Interviewer: The target is ERCC4 domain-containing protein EP364R: MEELISSIVILVDTREKVNSHITDYFDRKEIKYKKKALSYGDYSFMIPANEKLGILRDLYFTNSCVIERKASLEEISGNLTKERDRFEKELCLAPKTKVLLIENASYEDIAIGNYDTKYNRKSFIASIHSFWFKYNIPVMFMPNNQYSGLFIREYFEYFLKNYLR

The starting nanobody is: QVQLVESGGGLVQPGGSLRLSCAASGFFFLLFEMNWVRQPPGKGLEWVSGINHNGSTITYADSVEGRFTIIRDNDKKMVYLQMTSLKTEDTAVYYCARYPFFADDSGEDHEGQGTQVTVSS

Structure prediction before any mutation:
């Protein structure tokens, strides 16, 4: 179990931008990661081939477990207004196990309108909850984005642990 | 070393029953979806049945649905194929195969040596 879990390699989508706070965390903690074009989400993981573990080829979980990252309420506000149809289509096609990571934000920020867009706060809240149930995408707010790397690593670790019991 | 060892094949009459077993070793059994595939005489490989890691998703080829049952025992690292109402068309070498579960490039990455099933009167 421990050797398998330590073999996790985080996959960072090639289109992921402004994420040095995450990759710096991975570097400091010696967490393995590499860039790969992902069909869904911004982060996923793989398990490398390992003869000791009886893993004969690299195992990619990019269609099984993903993280969708939004750097701000301003970013996701655009997805929920101008790009709503496209964003909903992407969520509909995404893997069953997924999470929406919203950095530099809290639920309170939405509730009191503490964001720099014209998107109505009641509509914003409604969209967050509606998407949670409609697309099976829970939301994780990360008010301090220095913990985003920790969240990403733990999310994939515990996905695999719970699958293997 | 990854091993899958099939057993339980033999000669049976049409309408009869047979239970195939597959013993797995050398890998994290729960990481893999398990399948039965068969090769009839002079033909290519044909998928028969599959079962996911915890048994919650079970699938069958149309030709065997209702007659065959796939069973997985994670404690014993065993896969079974209970075959009933056997037909001459079921004559084949049956292989136990593992498929990486959740892997994007789905497909068999290891199979056993097979066990012969012959259905004839």
């Amino acid at each position: 179990m421990e050797e398998l879990i330590s073999s996790i390699v985080i996959l960072v989508d090639t289109r992921e931008k402004v994420n040095s706070h995450i990759t710096d965390y991975f570097d400091r903690k010696e967490i393995k990661y590499k860039k790969k074009a992902l069909s869904y989400g911004d982060y996923s993981f793989m398990i490398p081939a390992n003869e000791k573990l009886g893993i004969l080829r690299d195992l990619y979980f990019t269609n099984s477990c993903v993280i969708e990252r939004k750097a701000s309420l301003e970013e996701i506000s655009g997805n929920l207004t101008k790009e709503r149809d496209r964003f909903e289509k992407e969520l509909c096609l995404a893997p069953k196990t997924k999470v929406l990571l919203i950095e530099n934000a809290s639920y309170e920020d939405i509730a009191i309108g503490n964001y720099d867009t014209k998107y109505n706060r009641k509509s914003f809240i409604a969209s967050i909850h509606s998407f949670w149930f409609k697309y099976n995408i829970p939301v994780m707010f990360m008010p301090n984005n220095q913990y985003s790397g920790l969240f990403i690593r733990e999310y994939f670790e515990y996905f695999l642990k719970n699958y293997l019991r | 070393q990854v091993q899958l060892v099939e057993s339980g094949g033999g000669l049976v009459q049409p309408g009869g029953s047979l239970r195939l077993s597959c013993a797995a070793s050398g890998f994290f059994f729960l990481l893999f979806e398990m399948n039965w595939v068969r090769q009839p005489p002079g033909k290519g490989l044909e998928w028969v049945s599959g079962i996911n890691h915890n048994g919650s998703t079970i699938t069958y080829a149309d030709s065997v649905e209702g007659r065959f049952t796939i069973i997985r025992d994670n404690d014993k690292k065993m896969v079974y194929l209970q075959m009933t109402s056997l037909k001459t068309e079921d004559t084949a070498v049956y292989y136990c195969a593992r498929y990486p579960f959740f892997a994007d490039d789905s497909g068999e990455d290891h199979e056993g040596q097979g066990t012969q099933v012959t259905v004839s009167s």

Every structure and outcome here is a computer prediction, with nothing measured in a lab.

Could Phe28Ile boost the binder's grip on the target?

Designer: Binder Phe28 rests against target Met1, Leu4 and Leu53. Yes, the mutation is predicted to boost binding, and it becomes the baseline. Isoleucine keeps both leucine contacts, so a smaller hydrophobic group may fit this patch better.

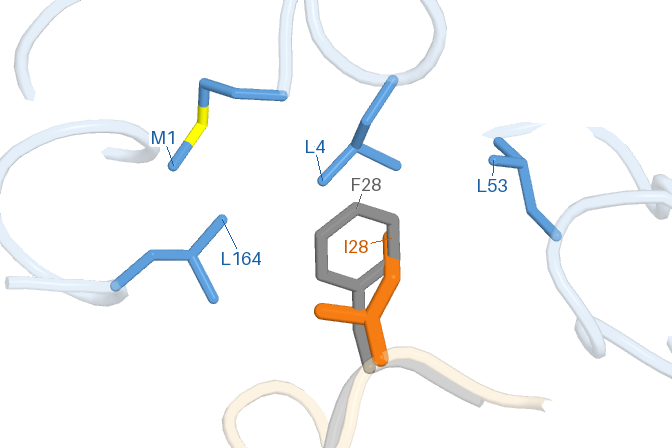
Phe28Ile, with the old side chain gray, the new one orange, and target Met1, Leu4, Leu53 and Leu164 blue. Dashes in these pictures mark polar contacts in a single prediction; the description keeps to bonds found in a majority of the models.

Interviewer: Is the Phe32Gln mutant a stronger binder than the baseline?

Designer: Binder Phe32 only grazes target Gly54. No, it is predicted to be far weaker, with no reliable placement on the target. That small contact hardly explains it; perhaps the ring supports the binder's own loop.

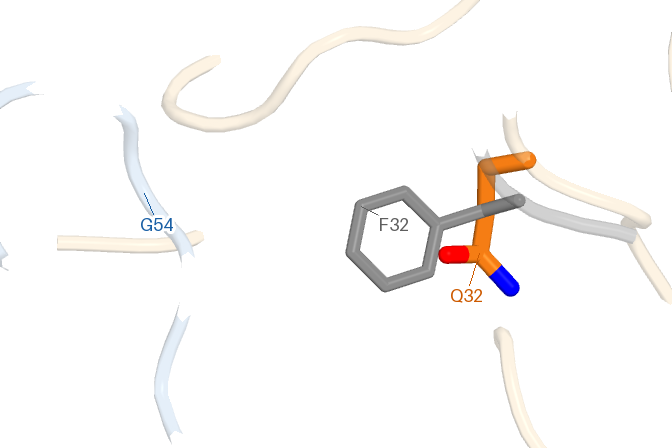
Phe32Gln overlaid on the earlier pose, near target Gly54.

Interviewer: Up, down or flat: how does Phe27Gly+Phe102Ser affect binding?

Designer: Binder Phe27 touches target Gly54, while Phe102 nestles among target Phe61, Ser64, Phe159 and Tyr163. Predicted binding goes down. The glycine skims target Leu53 and Gly54, and the serine contacts target Tyr60, hydrogen-bonding to its backbone. That probably cannot repay the loss of two aromatic rings.

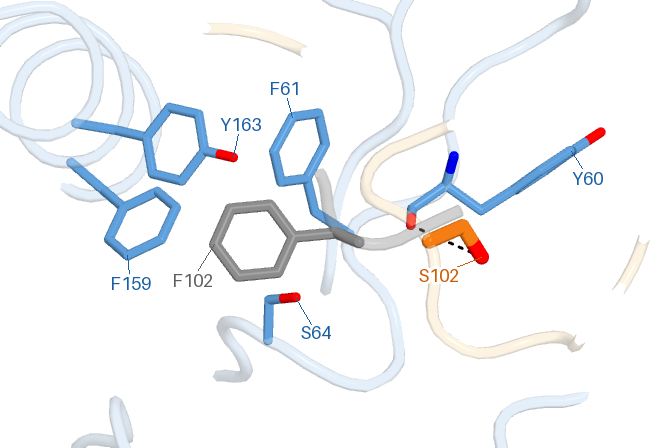
Phe102Ser with target Tyr60, Phe61, Ser64, Phe159 and Tyr163.

Interviewer: How does Arg98Pro+Asp109Glu compare with the baseline?

Designer: Binder Arg98 hydrogen-bonds to target Gly54's backbone and lies against Leu56; binder Asp109 brushes target Leu56 and Arg57. The mutant is predicted to underperform badly, with no convincing bound arrangement. Proline cannot supply that hydrogen bond and may distort the loop, though either mutation could be responsible.

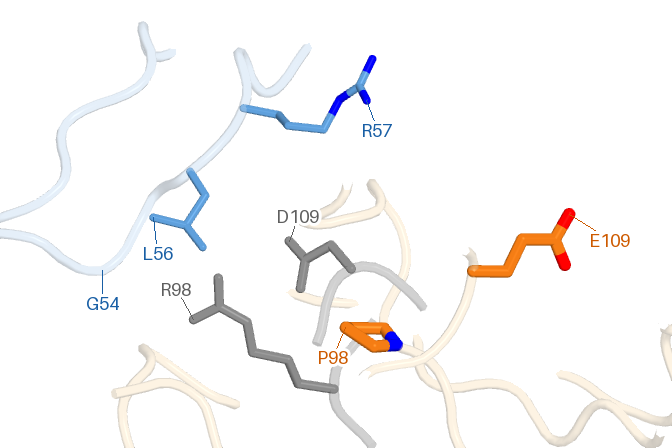
Arg98Pro+Asp109Glu with target Gly54, Leu56 and Arg57.

Interviewer: With Pro100Ser+His110Ile, would the complex be more or less stable?

Designer: Binder Pro100 leans on target Leu59, and His110 grazes target Leu56. About equally stable, by prediction, so the baseline stays. The serine just reaches target Arg57 and the isoleucine has no lasting contact. A new salt bridge between binder Asp109 and target Arg57 may offset the lost packing.

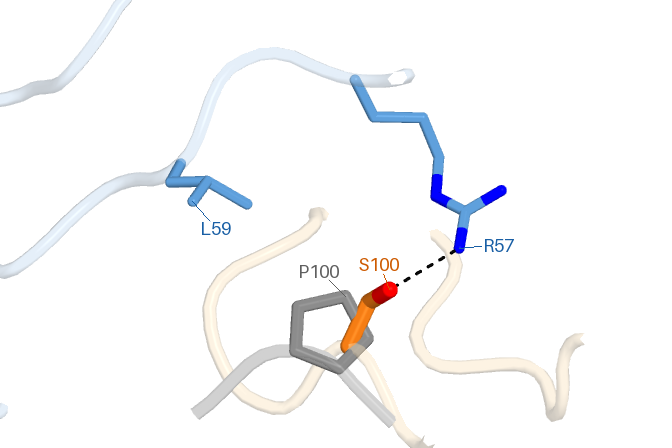
Pro100Ser with target Arg57 and Leu59.

Interviewer: What would Leu30Tyr do to complex formation?

Designer: Binder Leu30 sits against target Leu164. Complex formation is predicted to be strongly disfavored, and no trustworthy pose emerges. A bulky ring with a polar tip may not fit where the two leucines meet.

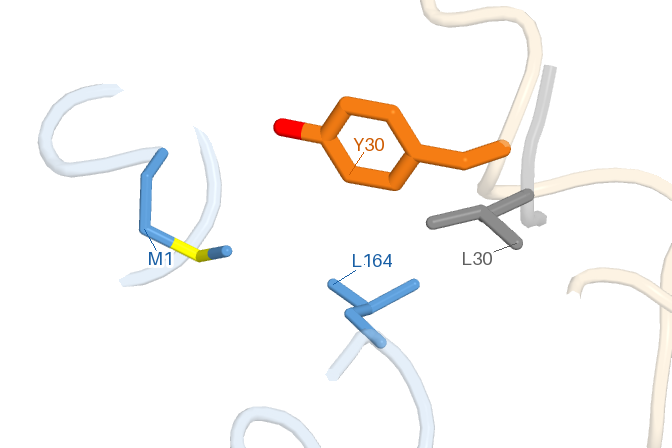
Leu30Tyr with target Met1 and Leu164.

Interviewer: Could Phe32Tyr+Phe101Pro boost binding?

Designer: Binder Phe32 grazes target Gly54, and Phe101 rests on target Tyr163. Yes, a boost is predicted, and both carry forward. The tyrosine lightly touches target Gly54, Ile55, Leu56 and Leu59, while the proline fits against target Leu59, Phe61 and Tyr163. Binder Ser106 also gains a hydrogen bond to target Arg57. Proline may stiffen the loop against this hydrophobic surface, but the two effects are not separated.

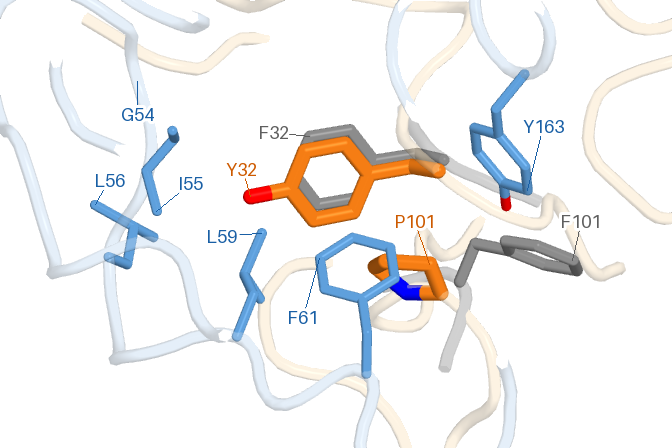
Phe32Tyr+Phe101Pro with target Gly54, Ile55, Leu56, Leu59, Phe61 and Tyr163.

Interviewer: Is Asp105Gly+Ser106Asn+Glu108Lys a stronger binder than the baseline?

Designer: Binder Asp105 has no lasting contact, while binder Ser106 and the Glu108 backbone hydrogen-bond to target Arg57. Yes, it is predicted to be stronger and becomes the baseline. The glycine stays clear, the asparagine and lysine only brush Arg57, and binder Gly107's backbone now bonds to it. These contacts do not explain the gain; altered loop shape or charge might.

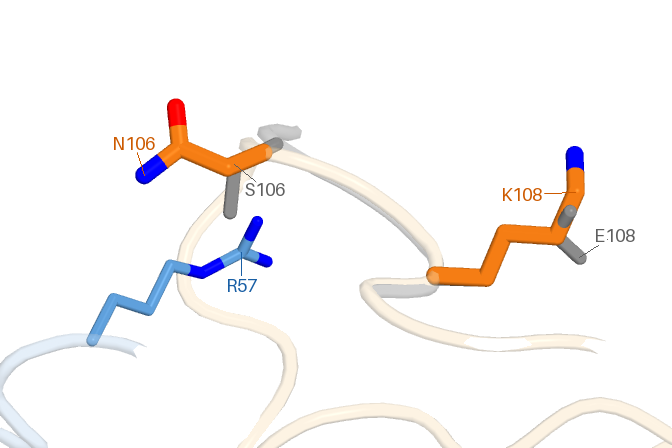
Ser106Asn+Glu108Lys beside target Arg57.

Interviewer: Up, down or flat for Ile28Phe+Tyr32Phe?

Designer: Binder Ile28 contacts target Leu4, and Tyr32 skims target Gly54, Ile55, Leu56 and Leu59. Down, in the prediction. Binder Phe28 regains target Met1, while Phe32 loses touch with target Ile55 and Leu56. This agrees with the earlier preference for isoleucine at 28, leaving the hydroxyl's value at 32 uncertain.

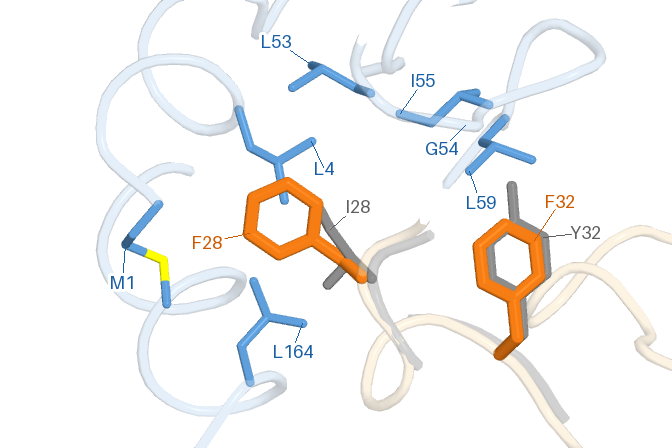
Ile28Phe+Tyr32Phe with target residues including Met1, Leu4, Gly54, Ile55 and Leu59.

Interviewer: How does Leu31Trp+Gly107Gln measure up to the baseline?

Designer: Binder Leu31 tucks among target Ile55, Leu59 and Leu164, and Gly107's backbone bonds to target Arg57. It is expected to underperform. Tryptophan reaches further, adding target Leu4, Ile47, Phe61 and Tyr163, but glutamine loses the Arg57 bond, and binder Arg98, Pro100 and Pro101 each lose some packing. The large ring may push the neighboring loop aside, or that loop may need glycine's flexibility.

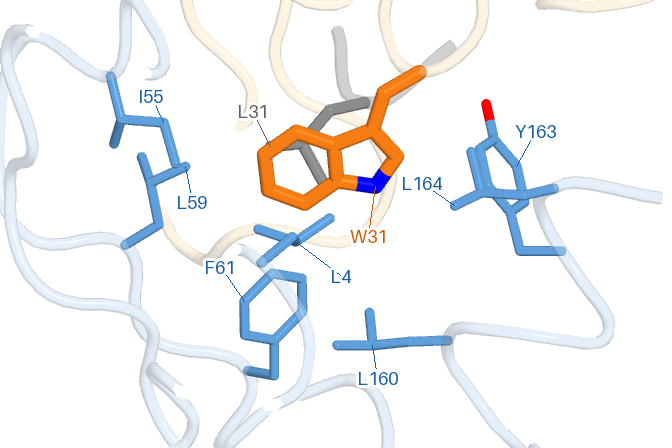
Leu31Trp with target Leu4, Ile55, Leu59, Phe61, Leu160, Tyr163 and Leu164.

Interviewer: Would His53Asp+Asp109Glu make the complex more or less stable?

Designer: Binder His53 lies against target Tyr163, hydrogen-bonding to its backbone and side chain; binder Asp109 brushes target Leu56 and Arg57. Far less stable, as modelled, with no dependable pose. Aspartate cannot donate hydrogen bonds as histidine can, which may matter. However, Asp109Glu also appeared in an earlier large loss, so it remains a suspect.

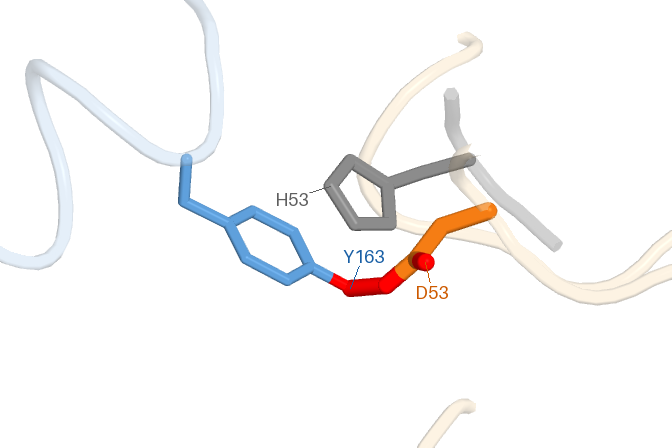
His53Asp beside target Tyr163.

Interviewer: What is the outlook for complex formation with Ile28Thr+Asn106Trp+His110Val?

Designer: Binder Ile28 meets target Leu4, while Asn106 and His110 graze target Arg57 and Leu56, respectively. Formation is predicted to be disfavored. Tryptophan settles against Arg57 and valine stays marginal, but threonine only skims target Leu4, Leu53 and Leu164. Binder Val2, Leu31 and Arg98 also lose packing. A polar group beside those leucines is a plausible cause.

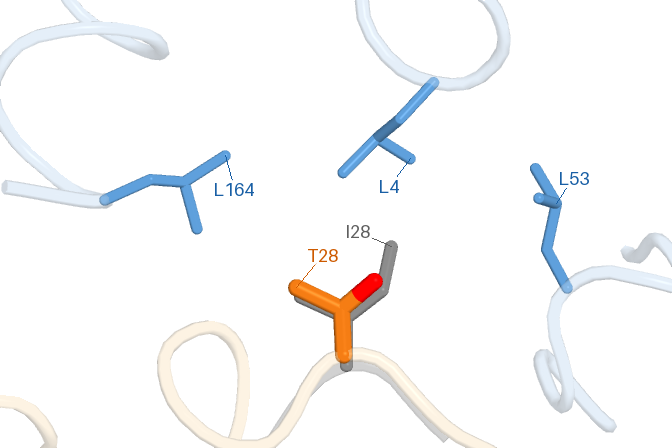
Ile28Thr with target Leu4, Leu53 and Leu164.

Interviewer: Could Glu33Asp+His53Asn+Asn106Leu boost binding?

Designer: Binder Glu33 has no consistent contact, His53 bonds to target Tyr163, and Asn106 grazes target Arg57. Yes, predicted binding improves, and all three join the baseline. The aspartate just reaches Tyr163, the asparagine keeps the packing and backbone bond there, and the leucine lies along Arg57. Asparagine can donate a hydrogen bond, consistent with position 53 needing a donor, though no single mutation can be credited.

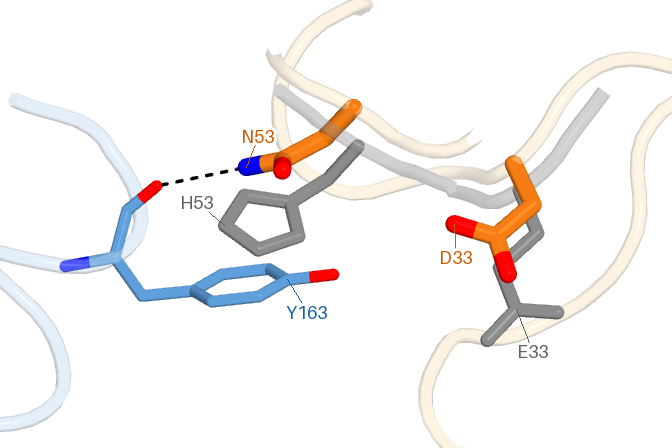
Glu33Asp+His53Asn beside target Tyr163.

Interviewer: Is Tyr32Ile+Pro100Thr+Phe102Leu stronger than the baseline?

Designer: Binder Tyr32 skims the target loop around Gly54, Pro100 meets target Arg57 and Leu59, and Phe102 sits among target Phe61, Ser64, Phe159 and Tyr163. No, it is predicted to be far weaker and cannot be placed reliably. Losing two aromatic rings may be the cause, echoing earlier losses involving positions 32 and 102.

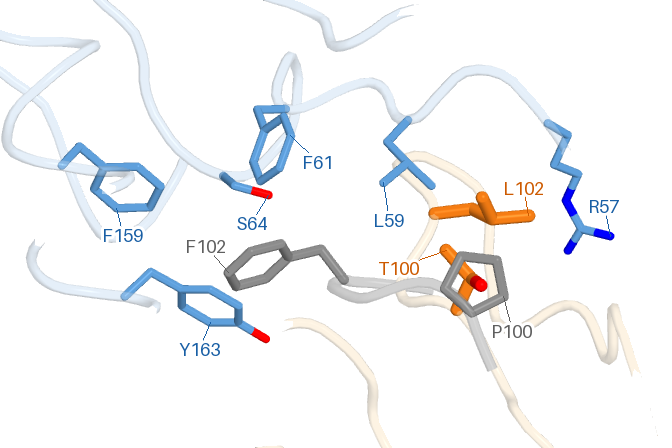
Pro100Thr+Phe102Leu overlaid on the earlier pose, with target Arg57, Leu59, Phe61, Ser64, Phe159 and Tyr163.

Interviewer: Does binding go up, down or stay flat with Pro100Gly+Ala103Glu?

Designer: Binder Pro100 rests on target Arg57 and Leu59, while Ala103 has no regular partner. Predicted binding goes up, and both are kept. The glycine only grazes Leu59, but the glutamate contacts target Tyr60 and forms a salt bridge with target Lys36. Binder Pro101 leaves target Tyr163 and pairs backbones with Tyr60, while binder Phe102 leaves target Phe61 and Ser64. Glycine may allow a rearrangement that the charge pair then holds.

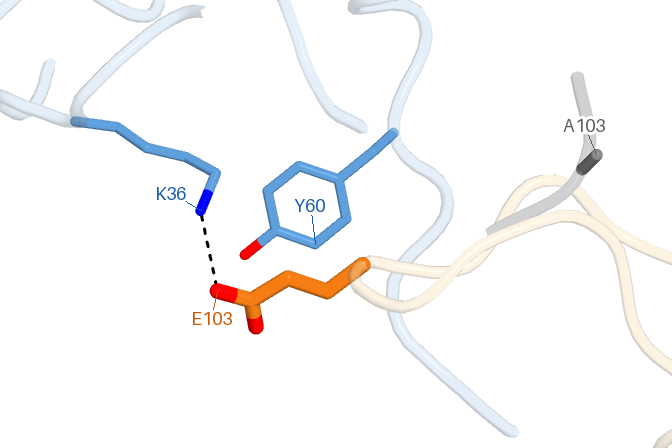
Ala103Glu with target Lys36 and Tyr60, the old binder overlaid on the new pose.

Interviewer: Which design is best overall?

Designer: That mutant, which has a confidently modelled interface and is predicted to bind far better than the start: QVQLVESGGGLVQPGGSLRLSCAASGFIFLLYDMNWVRQPPGKGLEWVSGINNNGSTITYADSVEGRFTIIRDNDKKMVYLQMTSLKTEDTAVYYCARYGPFEDGLGKDHEGQGTQVTVSS

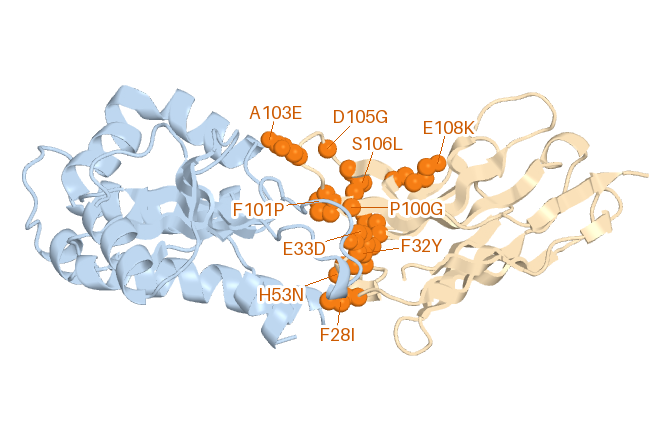
The whole final complex, target pale blue and binder pale orange, with side chains that differ from the start as orange spheres.

Interviewer: What does this target want from a binder?

Designer: The predictions favor medium-sized aliphatic side chains at binder positions 28, 30 and 31, against the target's Leu4, Leu53, Ile55, Leu59 and Leu164. They also favor an aromatic ring at 32, a hydrogen-bond donor at 53 for target Tyr163, and arginine at 98 for target Gly54's backbone.

In the binder's long loop, the favored combination is Gly100, Pro101 against target Leu59 and Tyr60, Phe102 against target Arg57 and Leu59, and acidic residues at 103 and 104 paired with target Lys36 and Arg57.

The clearest things to avoid are tyrosine at 30 and glutamine at 32. Evidence from combined mutations also cautions against threonine at 28, tryptophan at 31, aspartate at 53, proline at 98, glutamate at 109 and removing the ring at 102.